# Designing an antibody Fv against a PVC group carrier domain

The site on this carrier domain-containing protein from the PVC group mixes greasy and polar chemistry. Exposed phenylalanine, methionine and leucine side chains lie among serines and acidic residues, on short helices and a connecting loop. A binder has to cover the hydrocarbon without stranding the polar groups beside it.

Target sequence: MDENIEQQIKEMIVERLFLKIKPQDMENDKGLIDVYGIDSFNIMEIVVGLEELYGITIKPGEFKLSNFKTVGTIAEFVRSKKK

Starting Fv: VH: QVQLQQSGAELVKPGASVKLSCKASGYSFTLDNVYWVKQRPGQGLEWIGEIWVLRALANFNEKFKSKATLTVDKSSSTAYMQLSSLTSEDSAVYYCTRGIIFLYWGQGTLVTVSA VL: DIQMTQSPASLSVSVGETVTITCRASENIIDELAWYQQKQGKSPQLLVYAADILADGVPSRFSGSGSGTQYSLKINSLQSEDFGSYYCQHDYTDYVTFGGGTKLEIK

Predicted structure:
């Protein structure tokens, strides 16, 4: 479960947003918006994808850049939400 | 081409309520998080609250929790804010904005509370 | 709640000068800070997010810096269209807080 969260998130992002890069080419610590050019609107699509993938519930106050800046911060957020 | 079109200026009496609208276009409204911001004349910006459109779940600045009600109409891609029990302190321009960073803003709605 | 102290409150400068505006948070906000420009009668416009990342279309004469509790917006070689009000903003907690603003006026 926890060992592969980052890879699962990369795969979900690439598939859900139709990115032209391979999941293995995404780095955990690079900005989704400023490095990978993911539109800020697509961050909300990532939120939905995380809820579907992990069965978690994300609250309005949690929609903030500190949680969704990078694959790494998303993974930490997901780990904090899992039961 | 993302646009947030806000409703027109309101002149209202103390004690009344007003309902402001923010109509979205050019993006997927149902996945959005809409924020509302107050600006009194000659003053700074003050966050009122936010609503996650998909689940109609709101989060408020405590100062505005009893003043503002946030709702959405998914079919018209419109977010609403109702302000209740109006006083002169509620006279301000009210903005809507959206997303995880506030890149796009509505043009603002002027509310004037006058006896 | 995290307090944001923005300074100066106003500044009178000439075109071509370099301006620095500061924002101090009451707690570490871990670079979760944005800067906005607001021209009179207009909506705010995003300049910088995540402390130092320029929004698309913002001229390179604008730059953000800082960490922890101390953040700055710098405007190099000020141009006539840069006059207006500037606000910092954090969203580190589940609240959003703006600084008090800086009014930038022509000398």
């Amino acid at each position: 479960m926890d060992e592969n969260i980052e890879q699962q998130i990369k795969e979900m992002i690439v598939e859900r947003l139709f990115l032209k890069i391979k999941p293995q080419d995404m780095e955990n610590d690079k900005g989704l918006i400023d490095v990978y050019g993911i539109d800020s609107f697509n961050i909300m699509e990532i939120v939905v994808g995380l809820e579907e993938l992990y069965g978690i519930t994300i609250k309005p106050g949690e929609f903030k850049l500190s949680n969704f800046k990078t694959v790494g911060t998303i993974a930490e957020f997901v780990r904090s939400k899992k039961k | 081409q993302v646009q947030l079109q806000q409703s027109g200026a309101e002149l209202v009496k103390p004690g009344a309520s007003v309902k402001l609208s923010c109509k979205a276009s050019g993006y997927s409204f149902t996945l959005d998080n809409v924020y509302w911001v107050k600006q009194r004349p000659g003053q700074g910006l003050e966050w009122i609250g936010e609503i996650w459109v998909l689940r109609a779940l709101a989060n408020f600045n405590e100062k505005f929790k009893s003043k503002a009600t946030l709702t959405v109409d998914k079919s018209s891609s419109t977010a609403y804010m109702q302000l209740s029990s109006l006083t002169s302190e509620d006279s301000a321009v009210y903005y809507c904005t959206r997303g995880i960073i506030f890149l796009y803003w509505g043009q603002g709605t002027l509310v004037t509370v006058s006896a | 709640d995290i307090q944001m102290t923005q300074s100066p409150a106003s500044l009178s400068v000439s075109v071509g000068e370099t301006v620095t505006i500061t924002c101090r948070a009451s707690e570490n906000i871990i670079d979760e800070l944005a800067w906005y420009q607001q021209k009179q009668g207009k909506s705010p416009q995003l300049l910088v997010y995540a402390a130092d990342i320029l929004a698309d279309g913002v001229p390179s004469r604008f730059s953000g810096s800082g960490s922890g509790t101390q953040y700055s917006l710098k405007i190099n070689s000020l141009q006539s269209e840069d006059f207006g009000s500037y606000y910092c903003q954090h969203d580190y907690t589940d609240y959003v807080t703006f600084g008090g603003g800086t009014k930038l006026e022509i000398k």

All structures and outcomes here were computed, and none was tested experimentally. Antibody residues are marked HC (heavy chain) or LC (light chain) and numbered sequentially along each chain; unmarked residues belong to the target. Each mutant was built on the working design, the best so far, and compared with it.

1. HC Ile101, which lay against Ser40 and Leu65 from CDR-H3, was changed to Leu. The predicted effect was neutral, and Ile stayed. The leucine kept Leu65 and traded Ser40 for Ile33, suggesting that this spot accommodates either branching pattern.

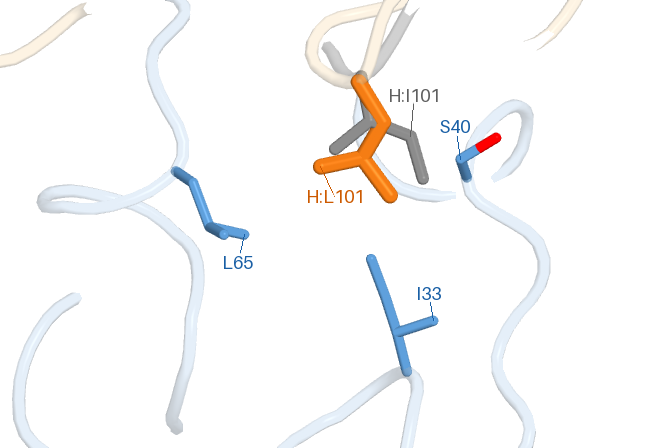
HC Ile101 to Leu near Ile33, Ser40 and Leu65, with the old side chain gray, the new one orange and target residues blue. Throughout, dashed lines are the polar contacts of just the one model drawn; the discussion ignores those that don't recur across predictions.

2. LC Tyr49 to Arg was paired with LC Ile53 to Thr. The framework tyrosine had rested on Leu65, and the CDR-L2 isoleucine on Asp34. The predicted effect was strongly negative, with no reliable binding geometry. Putting a charge beside Leu65 may have been costly, though either mutation could have been responsible.

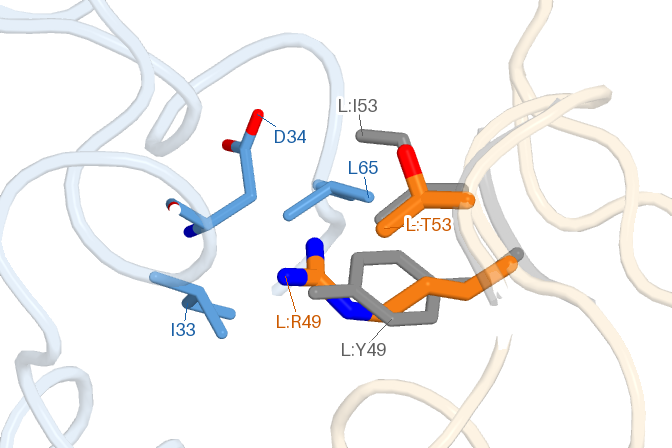
LC Tyr49 to Arg and LC Ile53 to Thr, with Ile33, Asp34 and Leu65.

3. HC Leu31 to Gln came with LC Asp91 to Ser. In CDR-H1 the leucine had touched Glu45, while the CDR-L3 aspartate only grazed Lys64 and Leu65. Together they had a large negative predicted effect, and the complex could not be modelled with confidence. HC position 31 may need a nonpolar side chain, or the aspartate may have supported its loop.

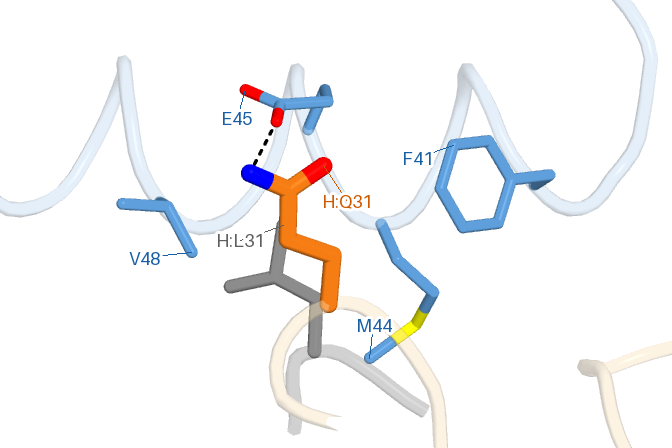
HC Leu31 to Gln, with Phe41, Met44, Glu45 and Val48.

4. HC Leu103, a CDR-H3 residue with no consistent target contact, became Asp. This was predicted to be neutral and was not kept. The carboxylate only brushed Ser40, apparently too loosely to matter. Extra contacts from HC Trp52 to Met44, Ile58 and Lys59 brought no evident benefit.

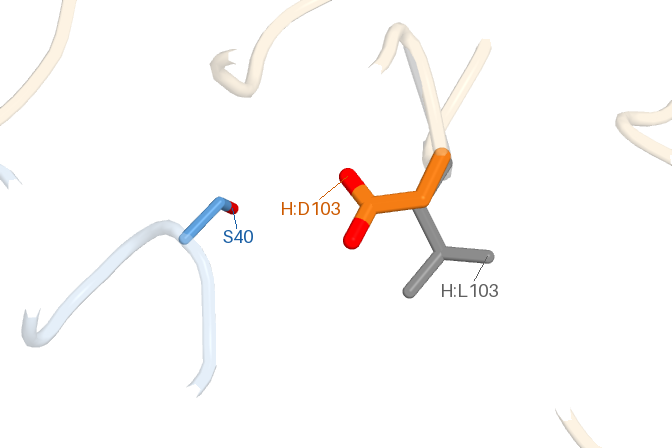
HC Leu103 to Asp, with Ser40.

5. Two CDR-H2 mutations were combined, HC Trp52 to His and HC Arg55 to Leu. The indole had covered Val47, Glu51, Pro60 and Phe63, and the arginine had formed a salt bridge with Glu51. The prediction was sharply negative, and no dependable placement emerged. Shrinking the ring while removing the acid's countercharge probably undermined this whole patch.

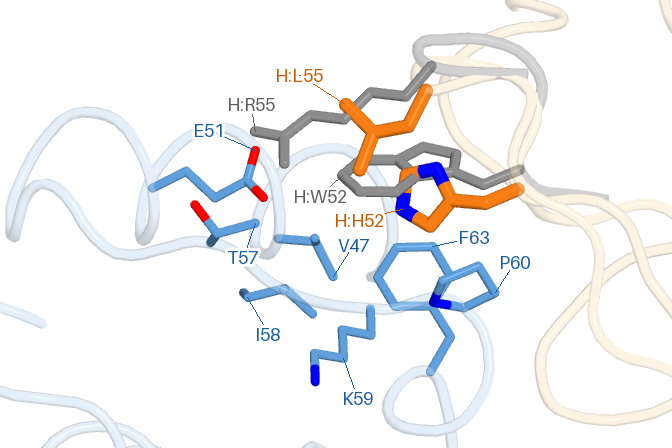
HC Trp52 to His and HC Arg55 to Leu, with Val47, Glu51, Pro60 and Phe63.

6. HC Leu31 to Ile altered the contact with Glu45, and HC Ala58 to Thr altered a CDR-H2 position with no regular target contact. The predicted effect was positive, and both entered the working design. The isoleucine reached Met44 and Val48 as well as Glu45, whereas the threonine merely skimmed Pro60. Better nonpolar packing along the helix seemed the likelier explanation, although neither mutation was tested alone.

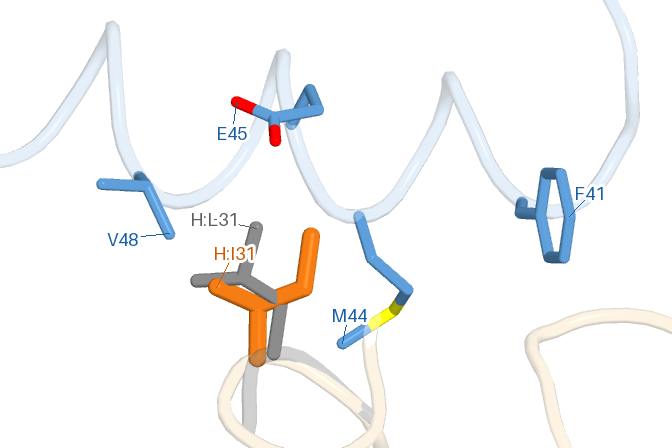
HC Leu31 to Ile, with Phe41, Met44, Glu45 and Val48.

7. HC Thr58, at the fringe of Pro60, went to Val, and LC Asp94, against Gly61 in CDR-L3, went to Arg. The pair proved neutral in the prediction and was dropped. Valine stayed marginal at Pro60, and arginine only grazed Gly61 and Lys64. That even a charge reversal was tolerated suggested a loosely held, solvent-exposed rim.

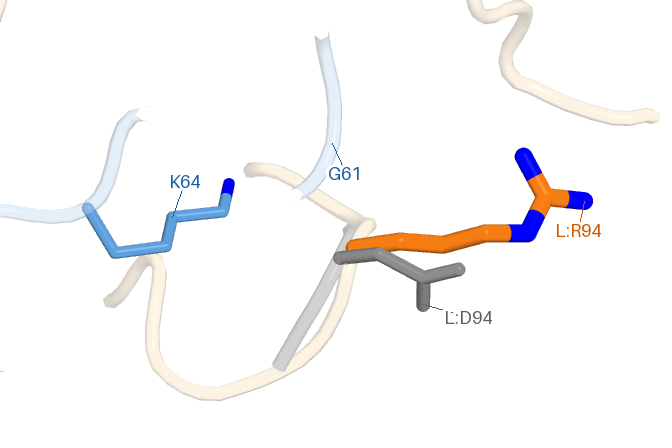
LC Asp94 to Arg, with Gly61 and Lys64.

8. HC Asn33 to Val, in CDR-H1, accompanied HC Trp52 to Tyr. Both old residues touched Phe63, and the tryptophan now also met Val47, Glu51 and Ile58. A positive effect was predicted, and this became the working design. Valine offered Phe63 a wholly nonpolar neighbor, while tyrosine stayed against Phe63 and Glu51 and hydrogen-bonded to the latter. Elsewhere, hydrogen bonds appeared from HC Arg98 to Ser40 and from LC Glu32 to Ser66. Better chemical matching plausibly outweighed the smaller ring, but the two mutations' shares could not be separated.

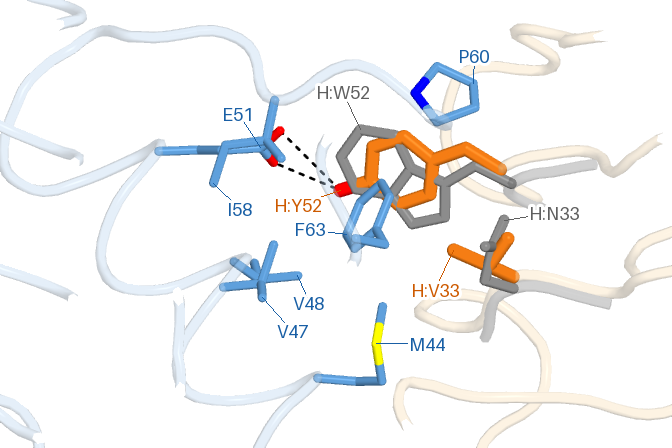
HC Trp52 to Tyr and HC Asn33 to Val, with Val47, Glu51, Ile58 and Phe63.

9. LC Tyr49 to Trp enlarged the ring resting on Leu65. With a neutral predicted effect, Tyr was retained. The indole added Ile33, but HC Tyr35 lost its hydrogen bond to the Phe63 backbone. Either aromatic seemed adequate to cover Leu65.

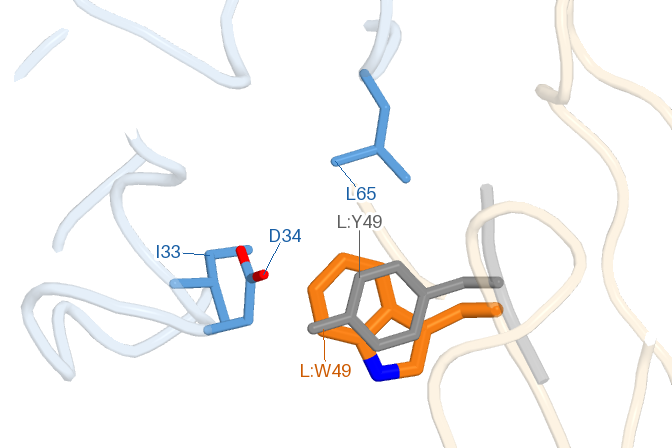
LC Tyr49 to Trp, with Ile33, Asp34 and Leu65.

10. HC Tyr52 to Phe removed the hydroxyl bonded to Glu51, and LC Thr93 to Ile replaced a CDR-L3 residue in faint contact with Gly61 and Lys64. The effect was predicted to be strongly negative. Phenylalanine kept Phe63 but lost Glu51, which both Tyr and Trp had reached. That loss was a likely cause, but the LC mutation may have contributed: the isoleucine still only grazed Lys64, yet a hydrogen bond to that lysine shifted from the backbone of LC Tyr92 to that of LC Asp91.

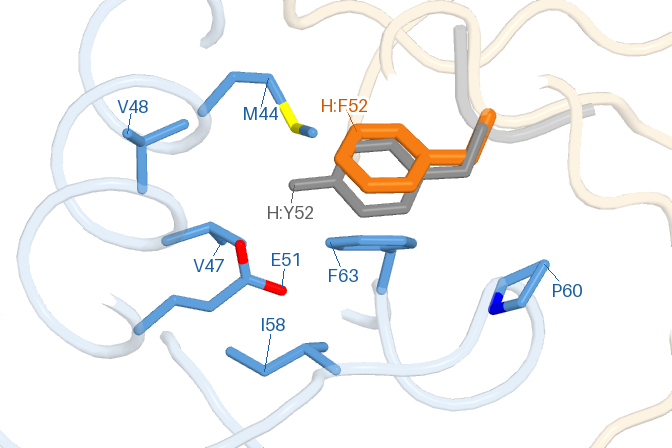
HC Tyr52 to Phe, with Glu51, Pro60 and Phe63.

11. HC Leu103, still without a steady partner, was again changed to Asp. This time the predicted effect was positive, and the mutation was carried forward. The aspartate hydrogen-bonded to Ser40, and HC Ile101 regained contact with that serine. HC Glu50 gained a bond to the Gly61 backbone, while HC Tyr35 lost its bond to Phe63. The mutations adopted since mutant 4 had perhaps seated CDR-H3 so that the carboxylate could reach the serine.

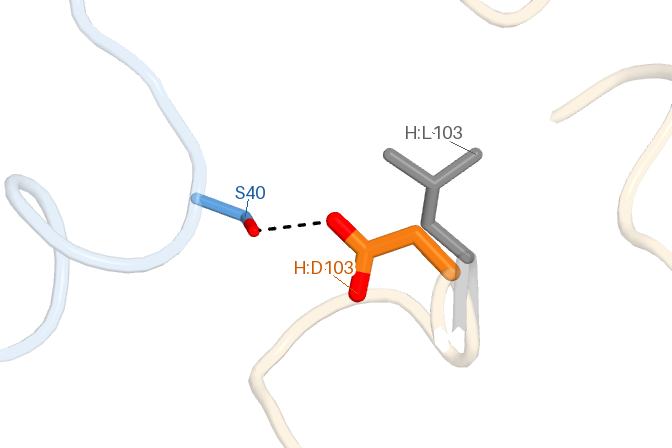
HC Leu103 to Asp, with Ser40.

12. HC Arg55, the salt-bridge partner of Glu51, was replaced by His. The outcome was computed to be neutral, so Arg remained. Histidine hydrogen-bonded to Glu51, and HC Tyr52 picked up Ile58. A hydrogen-bond donor apparently sufficed here without a full positive charge.

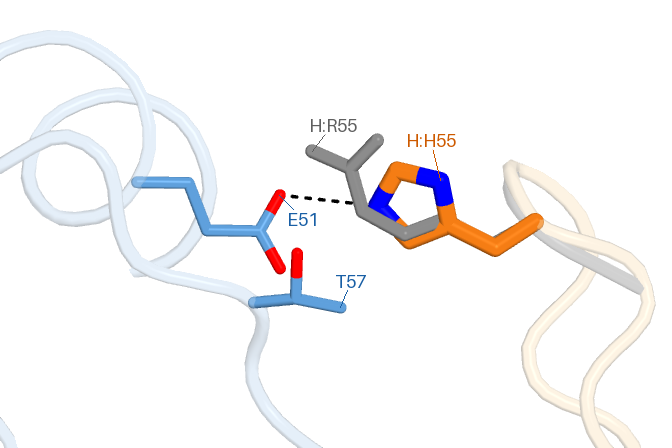
HC Arg55 to His, with Glu51 and Thr57.

13. HC Val34 to Met changed a CDR-H1 residue with no steady target contact, and HC Leu57 to Thr changed a CDR-H2 residue lying on Pro60. Their joint predicted effect was neutral, and neither was adopted. Methionine made no steady contact either, and threonine still met Pro60, although the bond from HC Glu50 to Gly61 disappeared. A shorter side chain seemed enough for the proline.

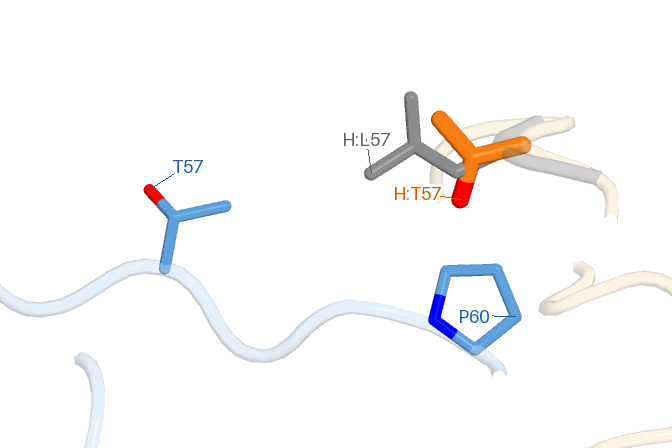
HC Leu57 to Thr, with Thr57 and Pro60.

14. HC Val33 to Phe was combined with HC Ile100 to Gly. The valine had touched Phe63, while the CDR-H3 isoleucine had nestled among Ile43, Phe63, Lys64, Leu65 and Phe68. The predicted effect came out negative. Glycine retained only a trace of contact with Phe63. The phenylalanine spread over Met44, Pro60 and Phe63, but HC Tyr52 lost Phe63. Emptying the hydrophobic pocket probably hurt, and crowding by the new ring may have too.

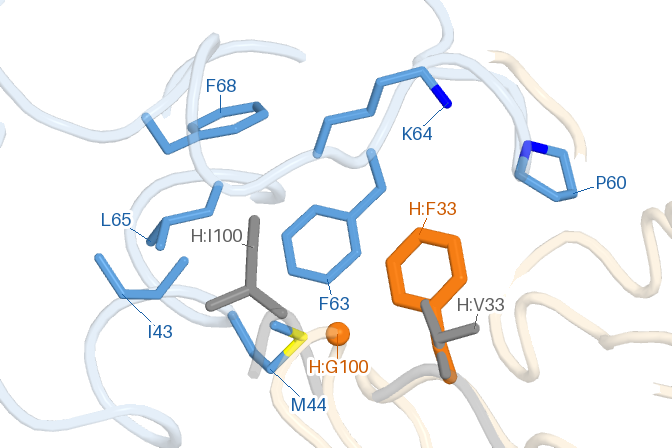
HC Ile100 to Gly and HC Val33 to Phe, with Ile43, Met44, Phe63, Leu65 and Phe68.

15. HC Tyr52 to Leu was made alongside HC Arg98 to Gly. The tyrosine had engaged Glu51 and Phe63; the arginine, at the base of CDR-H3, had bonded to Ser40 and lain against Phe41. For this pair the prediction was negative. Leucine touched Met44 instead, and glycine scarcely reached Phe41. Each mutation removed both a hydrogen bond and packing, so either could have explained the decline.

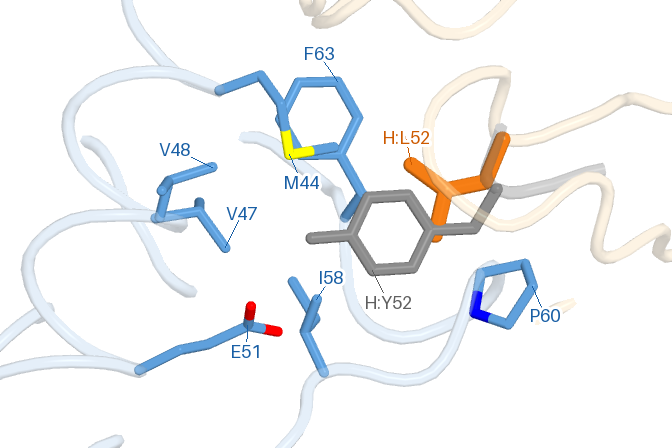
HC Tyr52 to Leu, with Met44, Glu51 and Phe63.

16. HC Leu57, on Pro60, was changed to Thr by itself. The predicted effect was neutral, leaving the working design as it was. Threonine again held the proline contact, while LC Glu32 lost a hydrogen bond to Ser66. As in mutant 13, the larger leucine appeared dispensable.

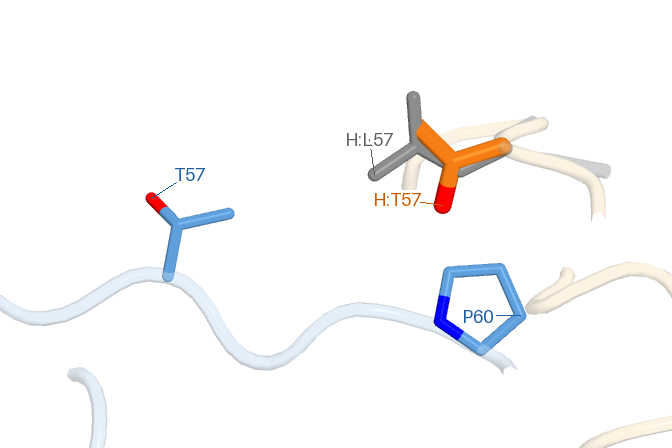
HC Leu57 to Thr, with Thr57 and Pro60.

The best design overall was mutant 11, carrying HC Leu31 to Ile, HC Asn33 to Val, HC Trp52 to Tyr, HC Ala58 to Thr and HC Leu103 to Asp, with the LC unchanged. It was predicted to be far better than the start, and its interface was modelled with confidence.

Final Fv: VH: QVQLQQSGAELVKPGASVKLSCKASGYSFTIDVVYWVKQRPGQGLEWIGEIYVLRALTNFNEKFKSKATLTVDKSSSTAYMQLSSLTSEDSAVYYCTRGIIFDYWGQGTLVTVSA VL: DIQMTQSPASLSVSVGETVTITCRASENIIDELAWYQQKQGKSPQLLVYAADILADGVPSRFSGSGSGTQYSLKINSLQSEDFGSYYCQHDYTDYVTFGGGTKLEIK

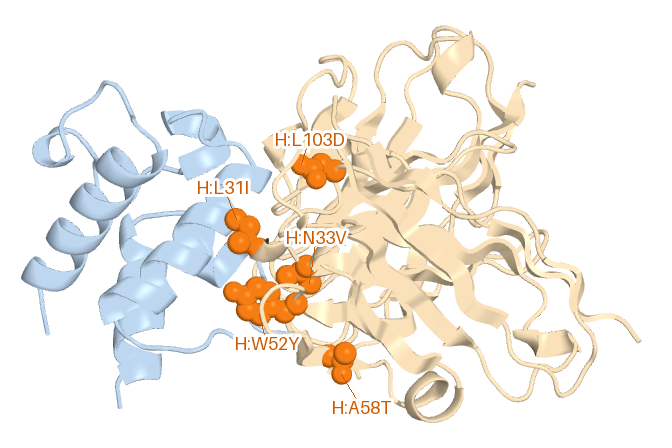
The final complex, with the target pale blue, the Fv pale orange and side chains that differ from the start as orange spheres.

Against this target, the predictions favored a nonpolar center edged with well-placed polar partners. HC Ile100 filled the pocket of Ile43, Phe63, Leu65 and Phe68, HC Val33 flanked Phe63, and HC Ile31 lay along Met44 and Val48. An aromatic at LC position 49 covered Leu65, while HC Val2, HC Tyr27, HC Arg98 and HC Tyr104 surrounded Phe41.

Among the polar groups, Glu51 was best served by Tyr at HC position 52 and a donor, Arg or His, at HC position 55. Ser40 took hydrogen bonds from HC Arg98 and HC Asp103, the aspartate helping only in the later background, and LC Glu32 engaged Ser66. HC positions 57, 58 and 101 and LC position 94 tolerated the alternatives tried.

The predictions disfavored stripping Glu51 of a partner, cutting HC Ile100 or HC Arg98 back to glycine, and putting Gln at HC position 31 or Arg at LC position 49. Each of these cautions came from a double mutant, so the blame on any single residue remained an inference.